User: The target is copper resistance protein C from Pseudomonas syringae pv. tomato: HPKLVSSTPAEGSEGAAPAKIELHFSENLVTQFSGAKLVMTAMPGMEHSPMAVKAAVSGGGDPKTMVITPASPLTAGTYKVDWRAVSSDTHPITGSVTFKVK

My starting nanobody is: AVQLQASGGGFVQPGGSLRLSCAASGFTFSDYRMGWFRQAPGKEREFVSYINSDGSTTYYEDSVKGRFTISRDNSKNTVYLQMNSLRAEDTATYYCAADRIEDDIEKMKLYWGQGTQVTVSS

Predicted starting complex, target first:
């Protein structure tokens, strides 16, 4: 089963707006059945219902990497990436990564 | 209930051809992207081919590219795999898979059919 090994930005981190978000998995992905979505869950000083953020999802050069590229620079706030990973064992695994942008 | 029934397997000599079919029921077929996977005895299942919901985008694993063609007929709720120039290493059980176009994490289900056996031997 695929497992999320690491991410950039890291889970729970706070920092500058990333140009792209990388998810690194333990196994090669079947990219055609894998995917992610990006949502914003809070602005500075105000939590809100999850709001979809436009982003493109692509494979990295490494078959174990999924890349999420926001369509526009991310503003300050709290963001969550909901992901699904499918490998050759065909069992989908889901998870999320949350990070803050200052 | 969601059902995927793969058929069309059989015995064939090297260099021969087979056409696999996967008939679908229990869901709105035109909302689903489809794929084929295969598993040889003692090996892990491997990805073979993909087709998106309206058939406009396809993808093939390198080992089958140029020999296999995926297609779909949304009026018949069926996806096909035309396999040409078959080789002994293509021997495997072939499975079709279905996945929704709109990815709702809470409803993430990848559906699998029963496999159909393809045996390529001289």
């Amino acid at each position: 089963h695929p497992k999320l090994v690491s991410s950039t930005p890291a889970e729970g981190s706070e920092g500058a707006a990333p140009a792209k978000i990388e998810l690194h998995f333990s196994e090669n992905l079947v990219t055609q059945f894998s995917g992610a979505k990006l949502v914003m869950t809070a602005m500075p000083g105000m939590e809100h219902s999850p709001m979809a953020v436009k982003a493109a999802v692509s494979g990295g050069g490494d078959p174990k990497t999924m890349v999420i590229t926001p369509a526009s620079p991310l503003t300050a706030g709290t963001y969550k990436v909901d992901w699904r990973a499918v490998s050759s064992d065909t069992h989908p695994i889901t998870g999320s990564v949350t990070f803050k942008v200052k | 209930a969601v059902q995927l029934q793969a058929s069309g397997g059989g015995f064939v000599q090297p260099g021969g051809s087979l056409r696999l079919s996967c008939a679908a029921s229990g869901f709105t077929f035109s909302d689903y992207r489809m794929g084929w996977f295969r598993q040889a005895p003692g090996k892990e299942r491997e990805f073979v081919s993909y087709i998106n919901s309206d058939g406009s985008t396809t993808y093939y694993e390198d080992s089958v590219k140029g020999r296999f063609t995926i297609s779909r007929d949304n009026s018949k709720n069926t996806v096909y795999l035309q396999m040409n120039s078959l080789r002994a290493e293509d021997t495997a059980t072939y499975y079709c898979a279905a996945d929704r176009i709109e990815d709702d994490i809470e409803k993430m289900k990848l559906y699998w059919g029963q496999g159909t056996q393809v045996t390529v031997s001289s």

Where does it sit?

Advisor: Its framework and CDR2 cover the target's helical Q32 and F33 and loop residues V30 and T90. CDR3 reaches F33 and the target strand carrying D82, W83 and R84. Numbering is sequential along each chain. All structures and binding changes here are computed predictions, unconfirmed by measurement.

User: Binder E106, in CDR3, has no steady contact. Judge the E106K candidate: does binding drop?

Advisor: No, predicted binding climbs, and this becomes the incumbent, the design to beat. K106 lies against target D82, T94 and G95, forming a salt bridge with D82 and a hydrogen bond with S96. A positive charge probably suits that acidic neighbour better.

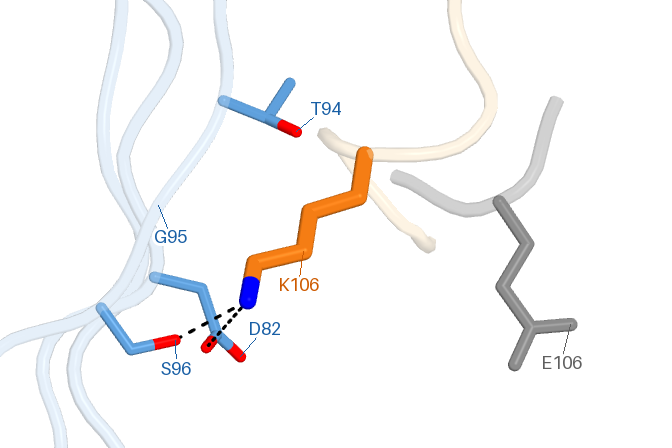
E106K beside target D82, T94, G95 and S96, with the old side chain overlaid in gray, the new in orange and target residues in blue. These views use one predicted model apiece and draw its polar contacts as dashes; the description keeps to bonds found in a majority of the models.

User: Binder G35 in CDR1 grazes target F33, and Y50 in CDR2 rests on target Q32 and F33. Would G35L with Y50H be worth keeping?

Advisor: No, predicted binding declines slightly. L35 reaches both target residues, but H50 only brushes Q32, and framework contacts with target V30 and T90 are lost. The added bulk may not repay that lost packing.

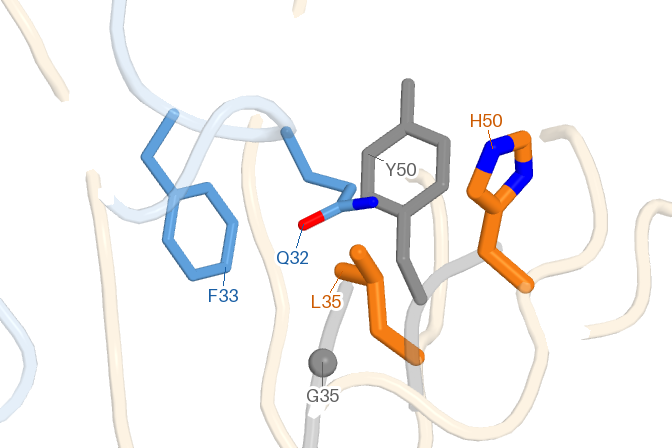
G35L and Y50H with target Q32 and F33.

User: Binder M108 in CDR3 leans on target R84. Would ordering M108Q give me a better binder?

Advisor: No, a predicted equivalent, so the incumbent stays. Glutamine keeps the contact and adds a hydrogen bond to R84, which may merely replace bonds to water.

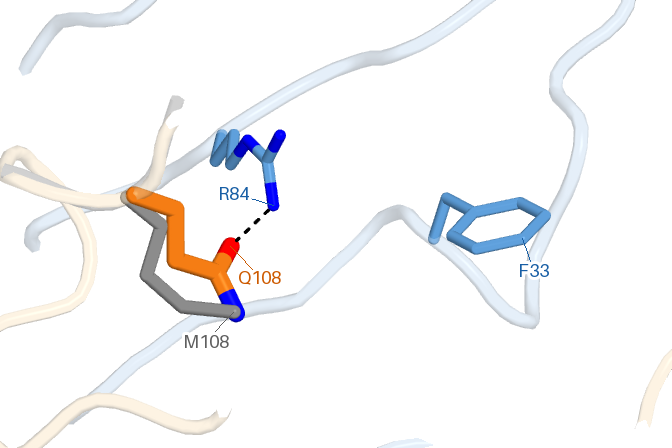
M108Q with target F33 and R84.

User: Binder I101 in CDR3 has no steady contact. Judge I101V together with M108Q: does binding drop?

Advisor: No, it climbs in the prediction, and both substitutions carry forward. Neither new residue touches the target steadily, though binder F37 gains target S88. The contacts do not readily explain the improvement.

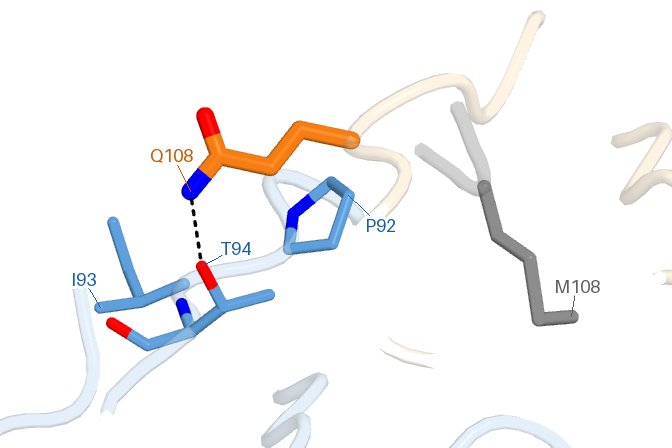
M108Q near target P92, I93 and T94, with the old binder laid onto the new pose.

User: Binder Q108 now lacks a steady partner, while L110 in CDR3 touches target F33, T90 and P92. If Q108F and L110I were adopted, would they be worth keeping?

Advisor: No, modelled binding declines. F108 meets target P92 and T94, and I110 trades target T90 for V86. Binder R33 and F37 both lose target F33, so the pair may unsettle neighbouring packing, though neither substitution can be blamed alone.

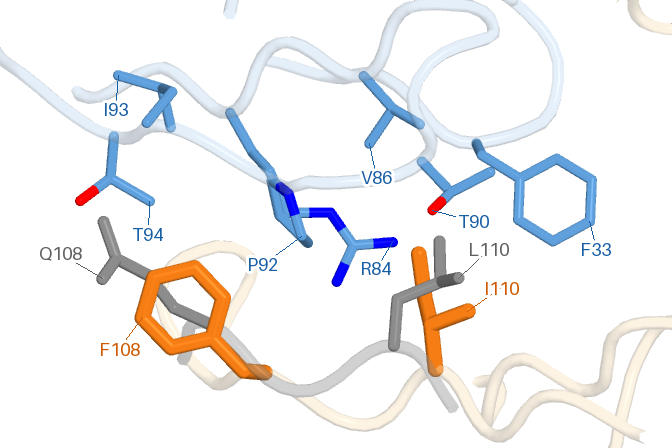
Q108F and L110I with target residues including F33, V86, T90, P92 and T94.

User: Binder Y59 in CDR2 touches target Q32. Would ordering Y59H, with L110W at that same leucine, give me a better binder?

Advisor: No, an equivalent one is expected, and the incumbent stands. Both positions keep their partners, and W110 adds a hydrogen bond to the backbone of target T90. There seems to be room for a larger ring, without a net benefit in this pairing.

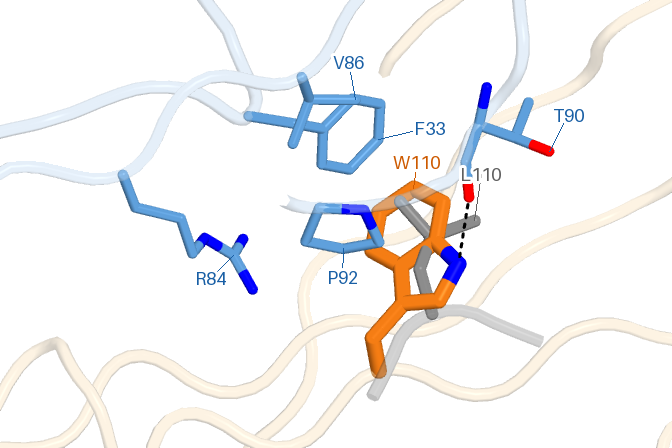
L110W with target F33, R84, V86, T90 and P92.

User: Binder R33 in CDR1 touches target F33 near R84, and binder D103 bonds through its backbone to target K37. Binder Y50 and K106 hold the target's helix and D82 patch, respectively. Judge R33V, Y50I, D103E and K106Y together: does binding drop?

Advisor: Yes, predicted binding drops sharply, and the nanobody cannot be placed reliably. Removing a salt bridge and aromatic packing together may be too much, but the four effects cannot be separated.

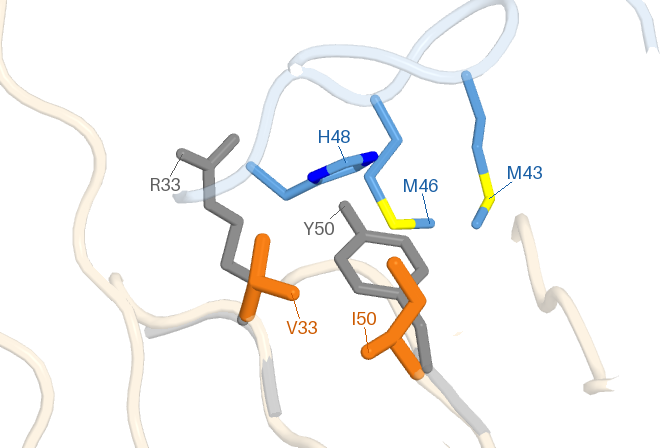
R33V and Y50I with target M43, M46 and H48, the old binder laid onto the new pose.

User: Binder D99 in CDR3 touches target F33 and forms a salt bridge with target R84. Would D99W be worth keeping?

Advisor: No, computed binding declines steeply, leaving no trustworthy arrangement of the complex. Tryptophan removes the charge that pairs with R84 and probably crowds the space beside F33.

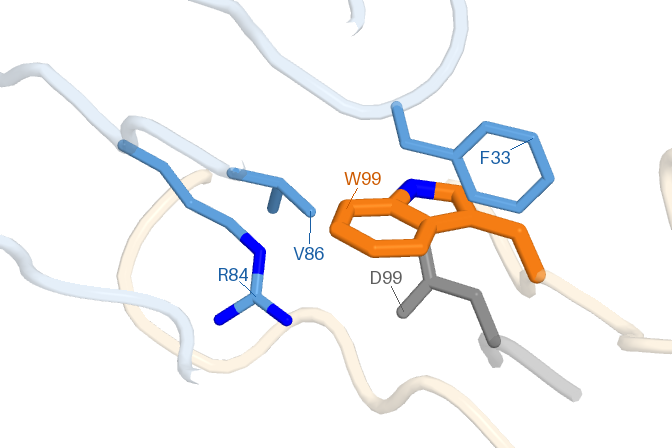
D99W with target F33, R84 and V86.

User: Binder K106 pairs with target D82 and contacts T94, G95 and S96. Would ordering the reversal, K106E, give me a better binder?

Advisor: No, a worse one is predicted. Those contacts vanish, and glutamate puts a negative charge near D82. Binder D104 gains a salt bridge with target K37, apparently too little to offset the losses and the likely repulsion.

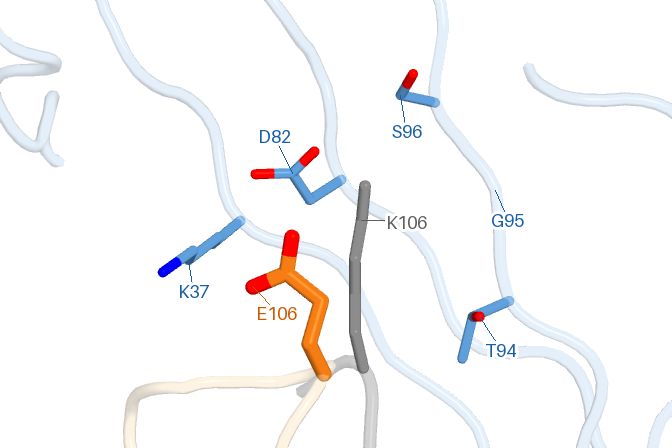
K106E with target K37, D82, T94, G95 and S96.

User: Binder Q108 still has no steady contact. Judge Q108M: does binding drop?

Advisor: Yes, it drops in the model. Methionine regains target R84, while binder R33 loses target F33 and binder F37 loses target S88. Glutamine is thus favored alongside binder V101, although it makes little difference alongside I101. The contacts leave that dependence unexplained.

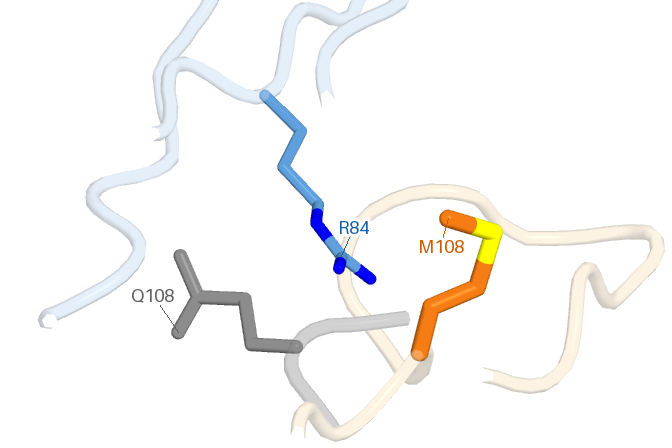
Q108M beside target R84, with the old binder laid onto the new pose.

User: In CDR3, binder R100 has no steady partner, while I105 spans target G35, A36, K37, D82 and R84. Binder R33 and K106 sit as before. Would R33K, R100E, I105V and K106L be worth keeping?

Advisor: Yes, predicted binding improves slightly, making this the incumbent. K33 hydrogen-bonds to the backbone of target Q32, V105 covers much the same strand surface plus target W83, and E100 makes no steady contact. L106 lies against target D82 and T94 without a salt bridge, so a positive charge there seems dispensable in this combination. No single substitution can take the credit.

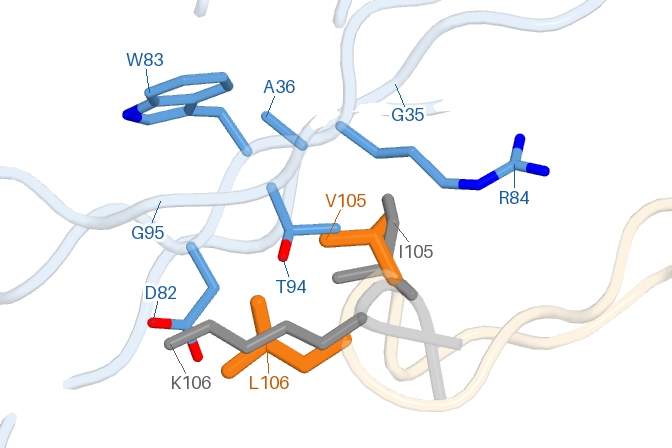
I105V and K106L with target residues including A36, D82, W83, R84 and T94.

User: Binder S53 in CDR2 makes no lasting contact. Would ordering S53T give me a better binder?

Advisor: No, the candidate is predicted to be equivalent and is set aside. Threonine also lacks a steady partner, so its extra methyl group probably has little to act on.

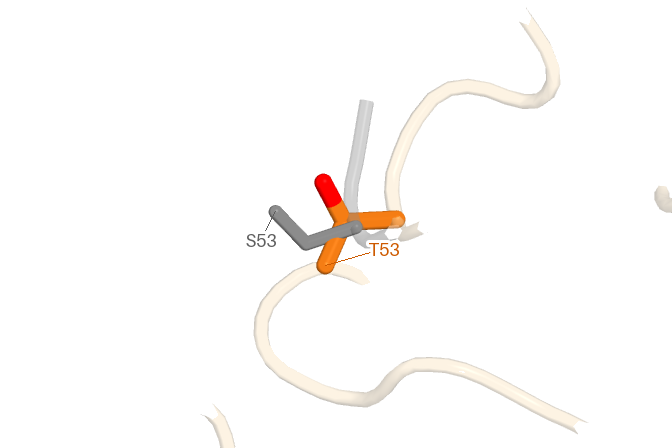
S53T, with no target residue close enough to draw.

User: Binder K107 in CDR3 is similarly unengaged. Judge K107H: does binding drop?

Advisor: No, modelled binding holds steady, and the incumbent keeps lysine. Histidine finds no regular partner either, suggesting that this side chain contributes little to the interface.

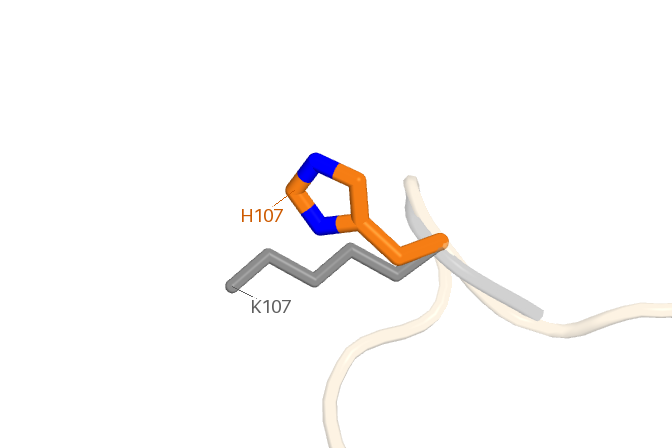
K107H, with no target residue within drawing range.

User: Binder E102 in CDR3 also has no steady contact. If E102T were adopted, would it be worth keeping?

Advisor: Yes, computed binding improves slightly, and it joins the incumbent. T102 gains no contact, but binder D104 no longer sits near target D82. Reduced repulsion might help, though binder V105 also loses target G35 and R84, so the cause is uncertain.

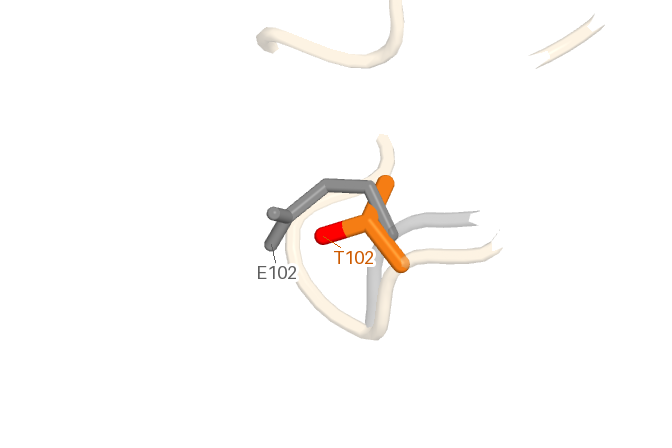
E102T, with no target residue near enough to show.

User: Binder D99 still touches target F33 and pairs with target R84, which binder Q108 now touches too. Would ordering D99G with Q108F give me a better binder?

Advisor: No, a worse binder is expected. F108 lies against target F33, R84 and P92, but G99 only skims F33 and cannot form the salt bridge. Binder V105 and L106 also lose target D82. The missing charge is a plausible cause, consistent with D99W, though this pair does not isolate it.

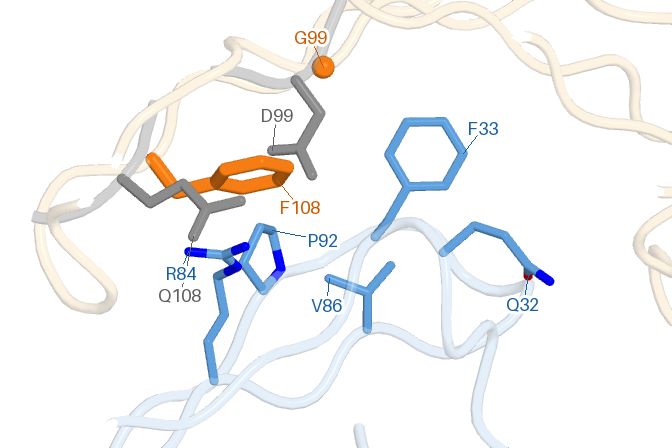
D99G and Q108F with target Q32, F33, R84, V86 and P92.

User: Binder M34 in CDR1 grazes target F33, and binder V105 touches target A36, D82 and W83. Binder Y50 and Q108 meet target Q32 and R84, respectively. Judge M34L, Y50Q, V105F and Q108Y: does binding drop?

Advisor: Yes, predicted binding falls a long way, with no dependable placement. Two new aromatic rings may crowd the target's strands, or losing the tyrosine at binder position 50 may matter.

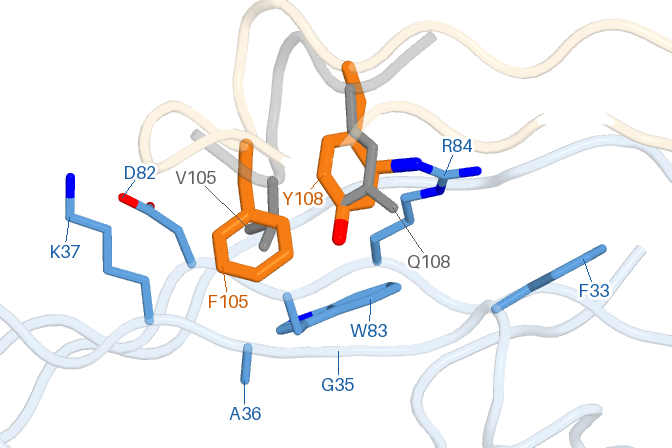
V105F and Q108Y with target residues including F33, A36, D82, W83 and R84.

User: Binder G35 still just brushes target F33. Would G35V be worth keeping?

Advisor: No, modelled binding declines greatly. Valine contacts F33, but the binder loses hydrogen bonds to target Q32 and S88, along with packing against V30. Glycine probably leaves room for the F33 ring, which a side chain displaces. The earlier candidate with G35L also loses ground, though much less and with another substitution present.

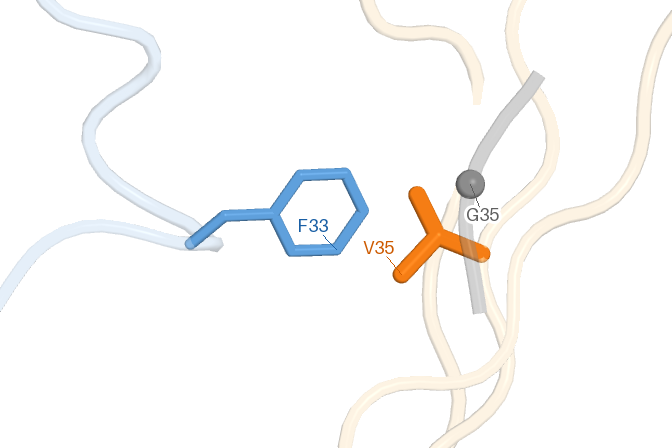
G35V beside target F33.

User: Which design comes out best overall?

Advisor: The incumbent carrying R33K, R100E, I101V, E102T, I105V, E106L and M108Q relative to the start. Its predicted binding is far better than the starting nanobody's, with moderate confidence in the interface.

Its sequence is: AVQLQASGGGFVQPGGSLRLSCAASGFTFSDYKMGWFRQAPGKEREFVSYINSDGSTTYYEDSVKGRFTISRDNSKNTVYLQMNSLRAEDTATYYCAADEVTDDVLKQKLYWGQGTQVTVSS

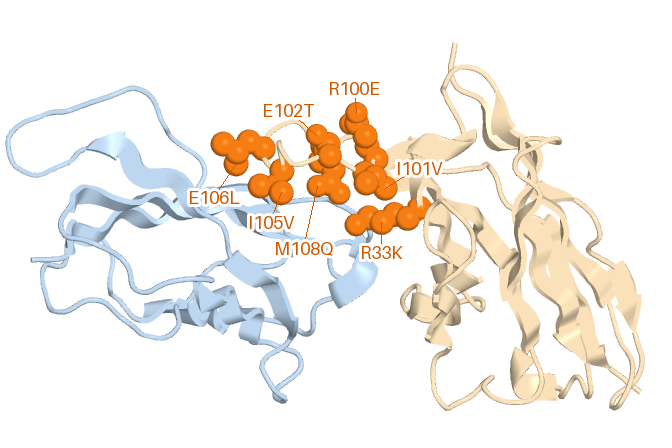
The whole final complex, with the target pale blue, the binder pale orange and side chains that differ from the start as orange spheres.

User: What does this target want from a binder?

Advisor: The predictions favor aromatic and aliphatic packing around target V30, Q32, F33, T90 and P92, supplied by binder F37, F47, Y50, Y59, L110 and W112. Binder K33 and R45 add hydrogen bonds to target Q32 and S88. Beside target F33, the preferred binder residues are glycine at 35, apparently for space, and aspartate at 99, which pairs with target R84.

Along the target's strands, they favor a modest aliphatic side chain at binder 105 and lysine at 106, or leucine with its accompanying substitutions. Glutamine suits binder 108 when V101 is present.

They argue against a negative charge facing target D82, added bulk at binder 35 and replacing binder D99. Candidates that replace binder Y50 or put an aromatic ring at 108 also fare worse, though always with other substitutions. An added contact seems to be worth little if it disturbs those around it.